# Nanobody substitutions against a KH domain of *Lachancea thermotolerans*

The target is a KH domain, a common nucleic-acid-binding fold, from heterogeneous nuclear rnp K-like protein 2 of *Lachancea thermotolerans*.

Target sequence: IGNLRLIVSNSQVSSIIGTQGSRIKSLIEKHGVKVVASKNFLPDSQDRVVEIQGFPGAIASCLVDI

Starting nanobody (VHH): DVQLVESGGGLVQAGGSLRVSCAASGRTIDDYDIGWFRQAPGKEREFVAAITSEYDVIYYADSVKGRFTISRDSAKNTVYLQMNSLKPEDTAVYYCAANLRTIVFGPHEPSDYDYWGQGTQVTVSS

Co-folded model of the target and the binder:
Amino acid sequence: IGNLRLIVSNSQVSSIIGTQGSRIKSLIEKHGVKVVASKNFLPDSQDRVVEIQGFPGAIASCLVDI
Amino acid sequence: DVQLVESGGGLVQAGGSLRVSCAASGRTIDDYDIGWFRQAPGKEREFVAAITSEYDVIYYADSVKGRFTISRDSAKNTVYLQMNSLKPEDTAVYYCAANLRTIVFGPHEPSDYDYWGQGTQVTVSS
């Protein structure tokens, strides 16, 4: 089980989520990963840490779809 | 520093409906991911439904999808779980839980939540 952290803008998070969460739900189901975002923005930014958890291969394939 | 109080549990016949409530105090419920979990005797606590603090993403466990509806009322600082078409298998103590640290897009686990209510008993008779 691996754990990858990305720094993404809040607008990029919204794009990954999709309408009513349709895209993020599809990504989680397709790749078998857990996706979590930080509640707080990084200092002086509108960026969040997004964490993808799963087997390394699953994380890699999820990243390609993102 | 948030307190959660569930209410609205009770005894209901199969096929009936019940709405349970999760009232928050201490902080606005808008700041937290809120999840509903349930635990039947002798079983582990299982995920039922969740609503994220931001982006308004809603999740349901497959066992309740189409029958249960989660909603948030920010003015009352309360999250609701409307349970329709109830089955004896839905009998459990229902817990609401809050997560201030993160926004979980799934899957949802009890370890994702820091604050828990006392639970409210829902019993569905055949």

Both chains are numbered sequentially, without an antibody numbering scheme. The target site combines a helical surface, including V13, I17, I24 and K25, with a strand running from K34 to S38. K39 lies in the following loop and R48 on another strand. In the starting design, CDR2 faces the helices and R48, while CDR3 pairs with the first strand through backbone hydrogen bonds.

All structures and binding outcomes here are computed, and none comes from an assay. Each round modifies the best design so far, called the parent.

## Round 1: D30E

There is reason to expect that D30E leaves binding about as strong as before. Neither aspartate nor the longer glutamate at this CDR1 position makes steady contact with the target, and the charge is unchanged. The parent is retained.

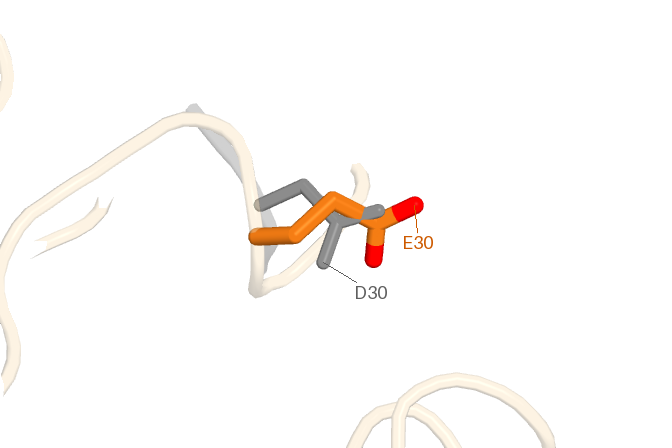
D30E, with no target residue near enough to draw; close-ups show the old side chain in gray, the new in orange and target residues in blue. Here and below, any dashes link polar atoms that lie close in one sampled model; the discussion ignores those that don't recur across predictions.

## Round 2: V57L

The V57L variant has higher predicted affinity than the parent. In CDR2, valine lies against target G21, whereas leucine reaches target I17. The longer side chain plausibly finds a better hydrophobic partner in isoleucine than a glycine can offer. Binder D33 also comes to rest against target K39. V57L is carried forward.

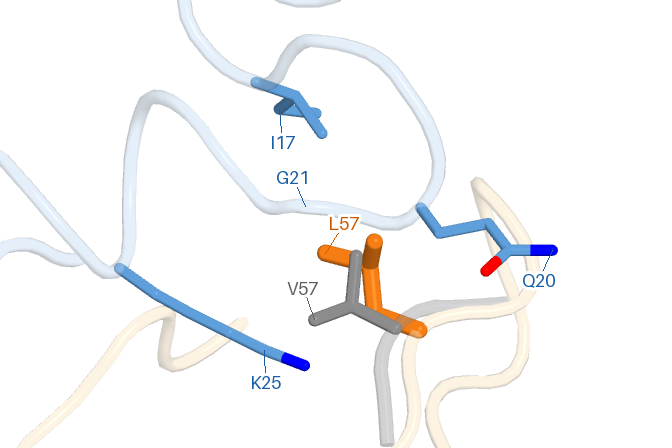
V57L with target I17, Q20, G21 and K25.

## Round 3: F105I

With F105I, the modelled interface is far worse than the parent's. The CDR3 phenylalanine bridges target helices and strand, touching I17, I24, V35, V36 and A37. Isoleucine keeps the backbone hydrogen bond to V35 but no longer reaches V36 or A37, and binder D33 loses its packing with target K39. Hydrophobicity alone seems insufficient here, probably because a broad ring is needed to fill the space. F105 stays.

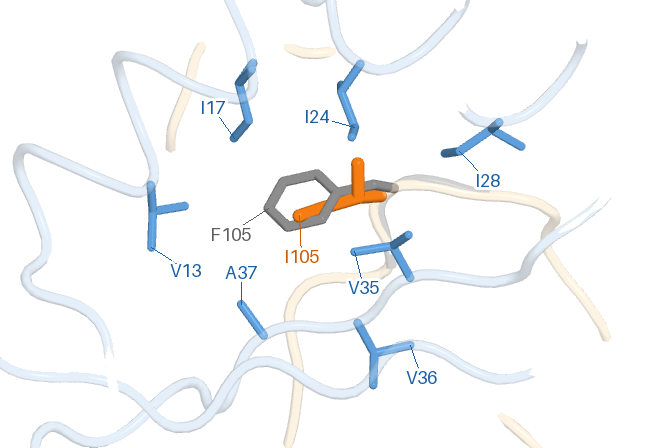
F105I with target V13, I17, I24, I28, V35, V36 and A37.

## Round 4: L57F

The predicted result of L57F is poorer binding. The ring leaves target I17 and lies against G21, I24 and K25 instead. Binder T102 gains contact with target V36, but binder Y55 loses target N10 and V13, and D33 loses its packing with K39. Phenylalanine appears too bulky to sit where leucine does, unsettling its neighbours. Leucine, the best of the three residues at this position, is kept.

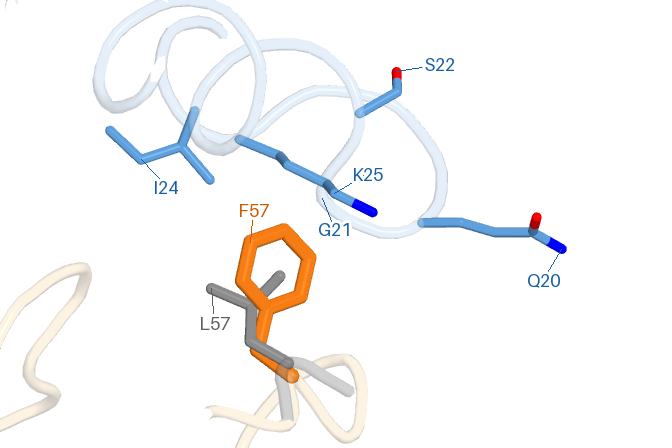
L57F, with the old binder laid onto the new pose, beside target Q20, G21, S22, I24 and K25.

## Round 5: D31L and Y55F

In terms of computed binding, the variant carrying D31L and Y55F is improved. CDR1 residue 31 only grazes target K39, as either aspartate or leucine. In CDR2, removing the tyrosine hydroxyl sacrifices hydrogen bonds to target N10 and R48, but the ring remains against V13, I17 and R48 and adds S14. This suggests that ring packing matters more than those polar bonds, although neither substitution can be credited separately. Both are carried forward.

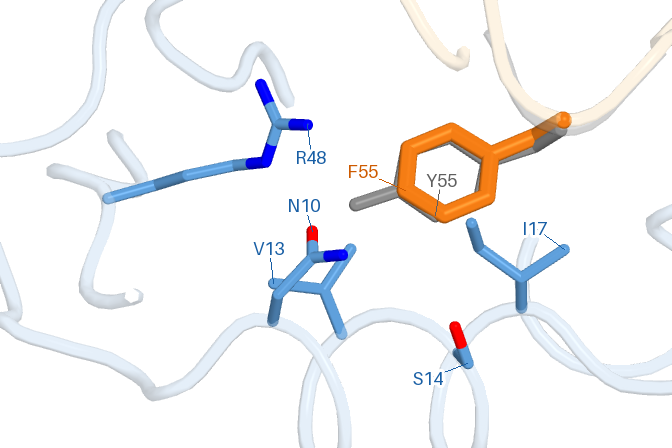
Y55F with target N10, V13, S14, I17 and R48.

## Round 6: D33W

There is reason to expect that D33W makes binding far weaker. In the parent, this CDR1 aspartate lies against target K39 and forms a salt bridge with it. Tryptophan removes the charge and adds considerable bulk, either of which could be responsible. The variant yields no reliable model of the complex, so its contacts cannot be assessed. It is discarded.

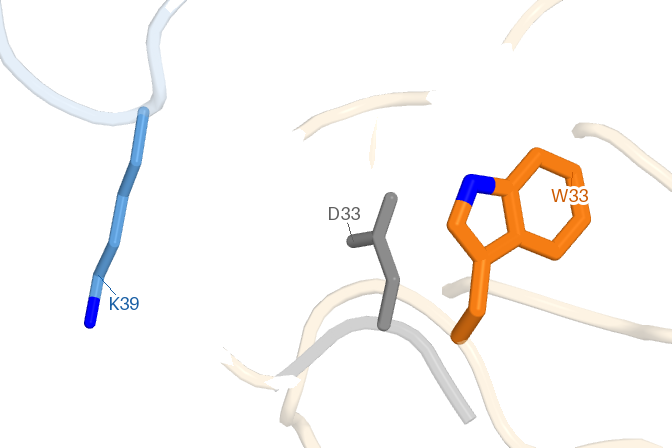
D33W with target K39.

## Round 7: D33Y and E109D

Combining D33Y with E109D gives much lower predicted affinity than the parent. Tyrosine still touches target K39 but cannot form the salt bridge. Binder S53 also loses its hydrogen bond to K39, while binder I103 gains packing there. In CDR3, residue 109 pairs with target K34 as either acid. The substitutions are not separated, but together with round 6 the result points to disrupted polar contacts around K39 as the likelier cause. Neither is kept.

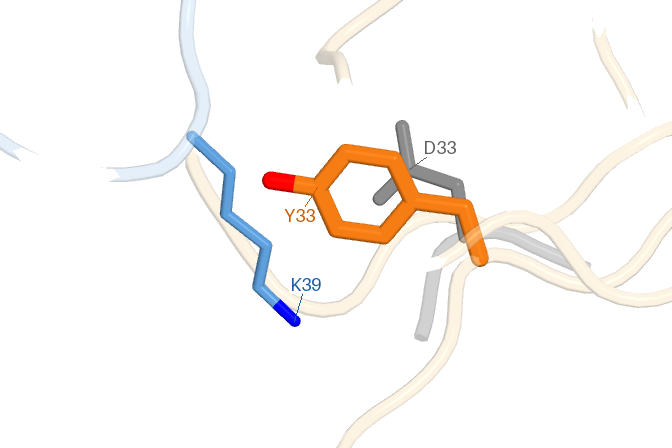
D33Y with target K39.

## Round 8: F55E

The F55E interface is likely worse than that of the parent. The phenylalanine's packing against target V13, S14, I17 and R48 gives way to marginal contact with I17, G18 and Q20. Glutamate forms no salt bridge with R48, and it is probably a poor match for the nonpolar helix face. Other contacts shift, including new backbone hydrogen bonds from binder L31 and N99 to target K39, without making up the loss. F55 is retained.

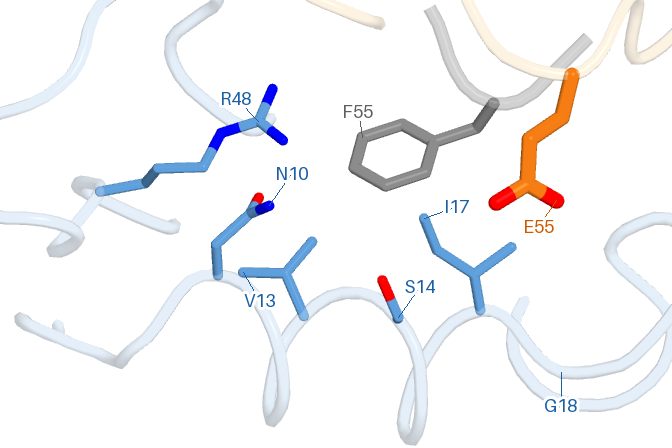
F55E with target N10, V13, S14, I17, G18 and R48.

## Round 9: I58L

On balance, I58L leaves predicted binding unaffected. This CDR2 residue hydrogen-bonds to target K25 through its backbone, and leucine does so just as isoleucine does. Exchanging similar side chains presumably matters little when the main chain makes the contact. The parent stands.

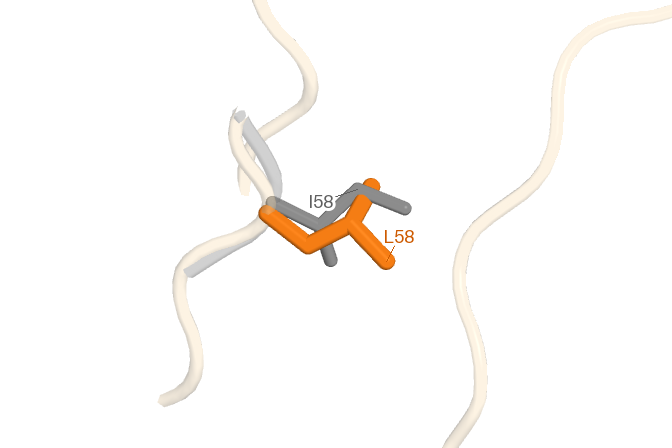
I58L, with no target residue near enough to draw.

## Round 10: F55E and I103V

Modelled binding is impaired in the variant with F55E and I103V. Glutamate again gives up the ring's packing and only brushes target I17 and Q20. Binder L57 moves from target I17 to G21, and binder I58 loses its bond to K25. In CDR3, valine preserves the backbone pairing with target A37 and adds contact with K39. F55E is already unfavourable alone, so I103V evidently does not rescue it, and the valine's own effect remains unclear. Neither is adopted.

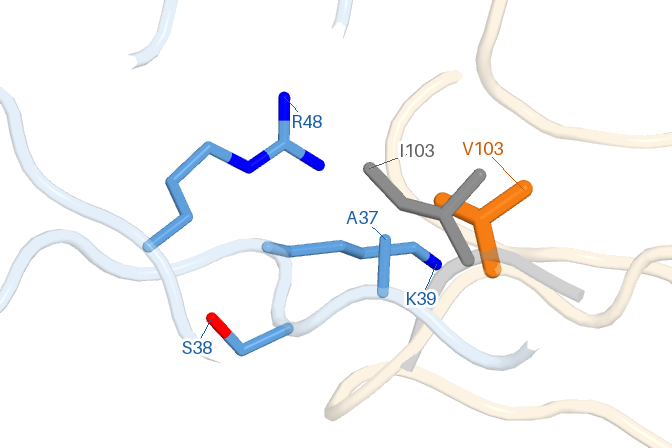
I103V with target A37, S38, K39 and R48.

## Round 11: V104I

V104I can be expected to weaken binding. Both side chains rest on target V36, so the added carbon finds no new partner. Around target K39, binder D33 loses its packing, while binder L31, N99 and I103 gain contacts. The larger residue may slightly reposition CDR3, but the contacts do not clearly explain the decline. V104 stays.

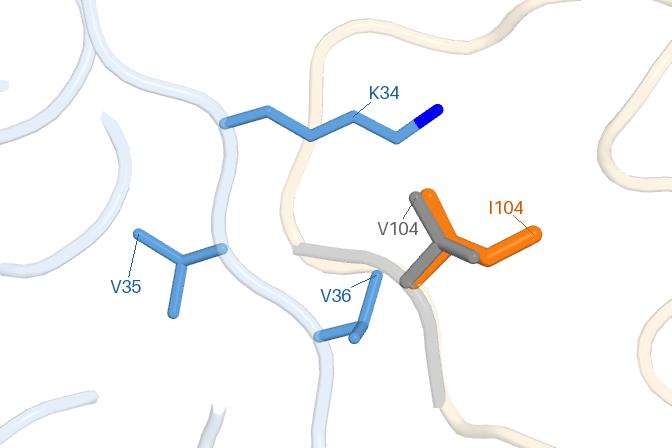
V104I with target K34, V35 and V36.

## Round 12: G106R

Relative to the parent, the G106R variant has far lower predicted affinity. This CDR3 glycine forms a backbone hydrogen bond with target V35, and with arginine the complex cannot be modelled with confidence. A long side chain may obstruct the close approach to the strand, and its positive charge would lie near target K34. Both explanations are tentative without a dependable structure. Glycine is retained.

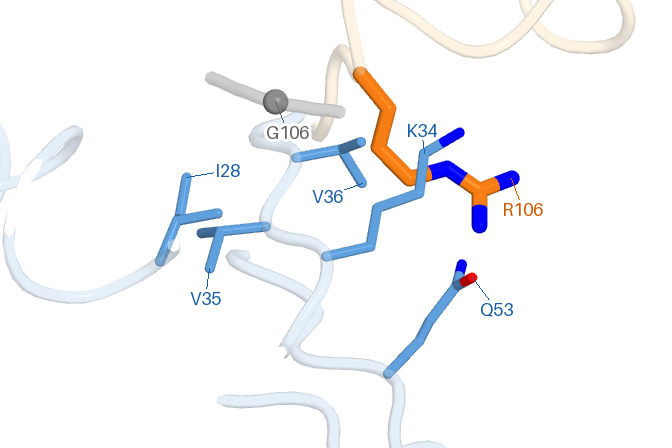
G106R, with the variant laid onto the earlier design's pose, beside target I28, K34, V35, V36 and Q53.

## Round 13: Y59S

The modelled interface with Y59S is about as good as the parent's. The CDR2 tyrosine lies against target K25, which serine scarcely reaches. Losing this contact costs little, suggesting that tyrosine makes little net contribution at this position. The parent is unchanged.

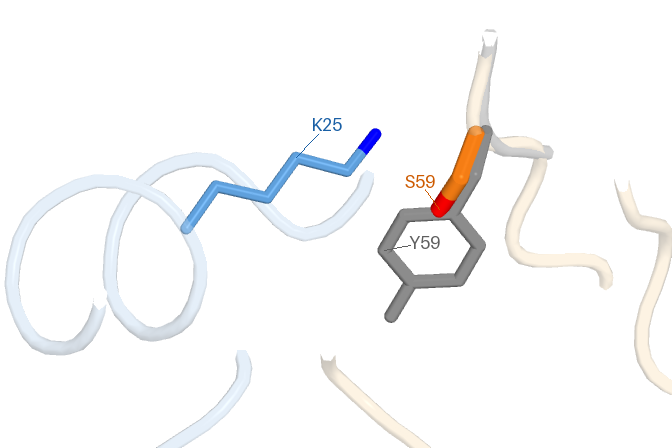
Y59S with target K25.

## Round 14: Y59F

The prediction for Y59F is improved binding. Phenylalanine rests on target K25 just as tyrosine does, so the contacts alone do not explain the gain. One possibility is that a ring suits the lysine's hydrocarbon stem, while the tyrosine hydroxyl carries an offsetting cost, such as partial loss of solvation. That would also fit the neutral result with serine. Y59F is carried forward.

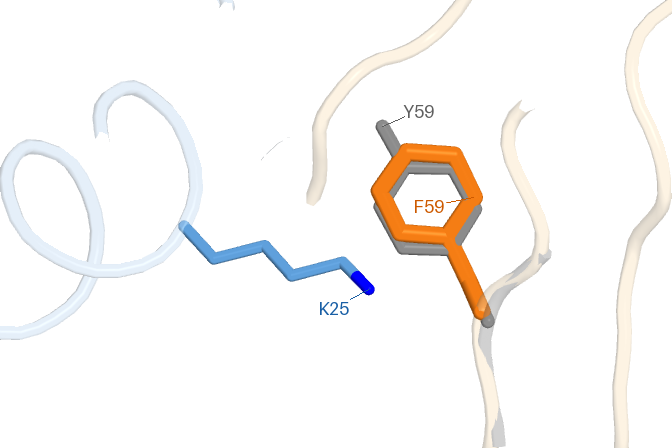
Y59F with target K25.

## Round 15: P107L

As for computed binding, the P107L variant is severely impaired. The CDR3 proline both packs against target K34 and forms a backbone hydrogen bond to it, whereas leucine makes only glancing contact. The losses spread: binder V104 leaves target V36, F55 leaves R48, and D33 no longer packs against K39. Proline's rigid ring probably holds the loop in a shape that fits the strand. P107 is kept.

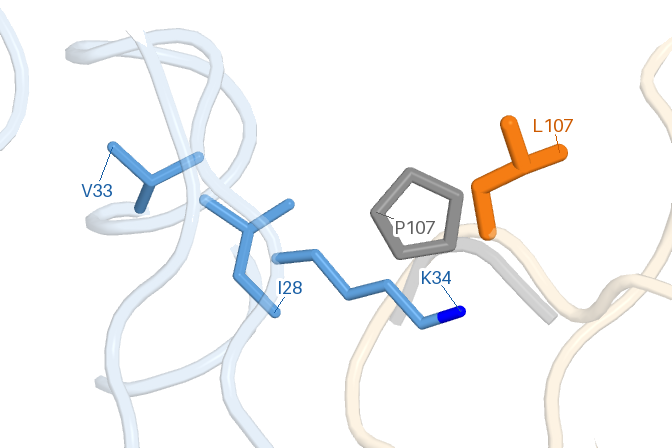
P107L with target I28, V33 and K34.

## Round 16: I58E and P107Q

There is reason to expect that I58E and P107Q together make binding weaker. Glutamate 58 keeps the backbone bond to target K25 without adding a salt bridge. Glutamine 107, like leucine, hardly contacts target K34. Its binder neighbours also lose contacts, G106 its backbone bond to target V35 and F105 its packing on V36. Removing proline is the likelier cause, given round 15, though I58E is not tested alone. Neither is adopted.

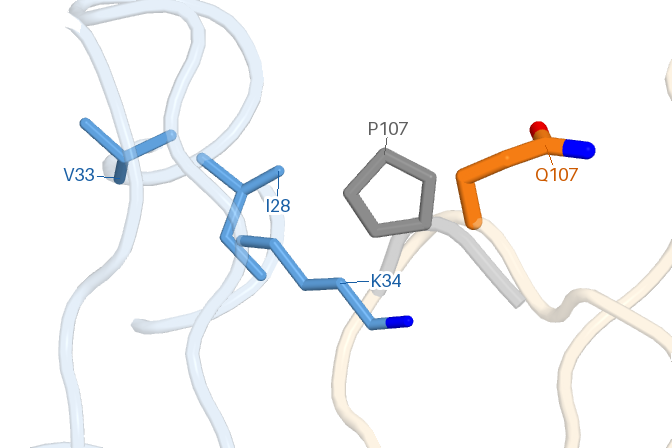
P107Q with target I28, V33 and K34.

## Final design

The best design is the round 14 variant, carrying D31L, Y55F, V57L and Y59F. It is predicted to bind far better than the starting nanobody, and its interface is modelled with confidence.

Final sequence: DVQLVESGGGLVQAGGSLRVSCAASGRTIDLYDIGWFRQAPGKEREFVAAITSEFDLIFYADSVKGRFTISRDSAKNTVYLQMNSLKPEDTAVYYCAANLRTIVFGPHEPSDYDYWGQGTQVTVSS

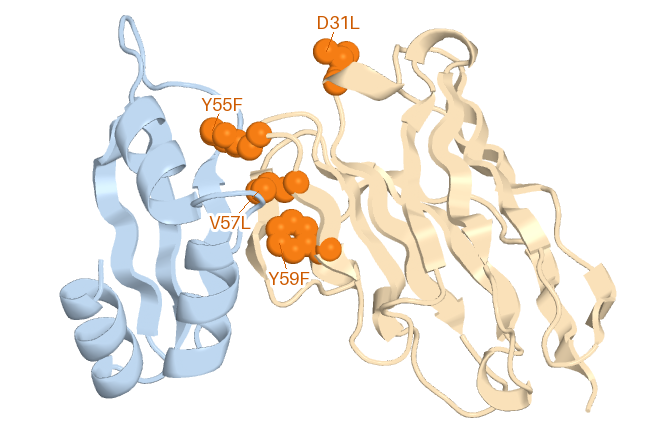
The final complex, with the target in pale blue, the binder in pale orange and side chains that differ from the start as orange spheres.

## What the target wants from a binder

The predictions favour a CDR3 that runs closely along the target strand, with backbone bonds from binder R101, I103, F105 and G106 to target K39, A37 and V35. They favour valine at 104, a broad phenylalanine at 105 between helices and strand, glycine at 106 and proline at 107 against target K34.

In CDR2, they favour nonpolar side chains of suitable size: phenylalanine at 55 over target V13 and I17, leucine at 57 reaching I17, and phenylalanine at 59 against K25. Acidic binder residues meet the surrounding positive charges, with D33 on target K39, E54 on R48 and D112 on K34, although only D33 is varied among these. Binder positions 30 and 58 tolerate conservative exchanges.

The changes to avoid, on these predictions, are aromatic replacements for D33, an acid at 55, and residues larger than the favoured ones at 57, 104 or 106. The same holds for giving up the ring at 105 or the proline at 107.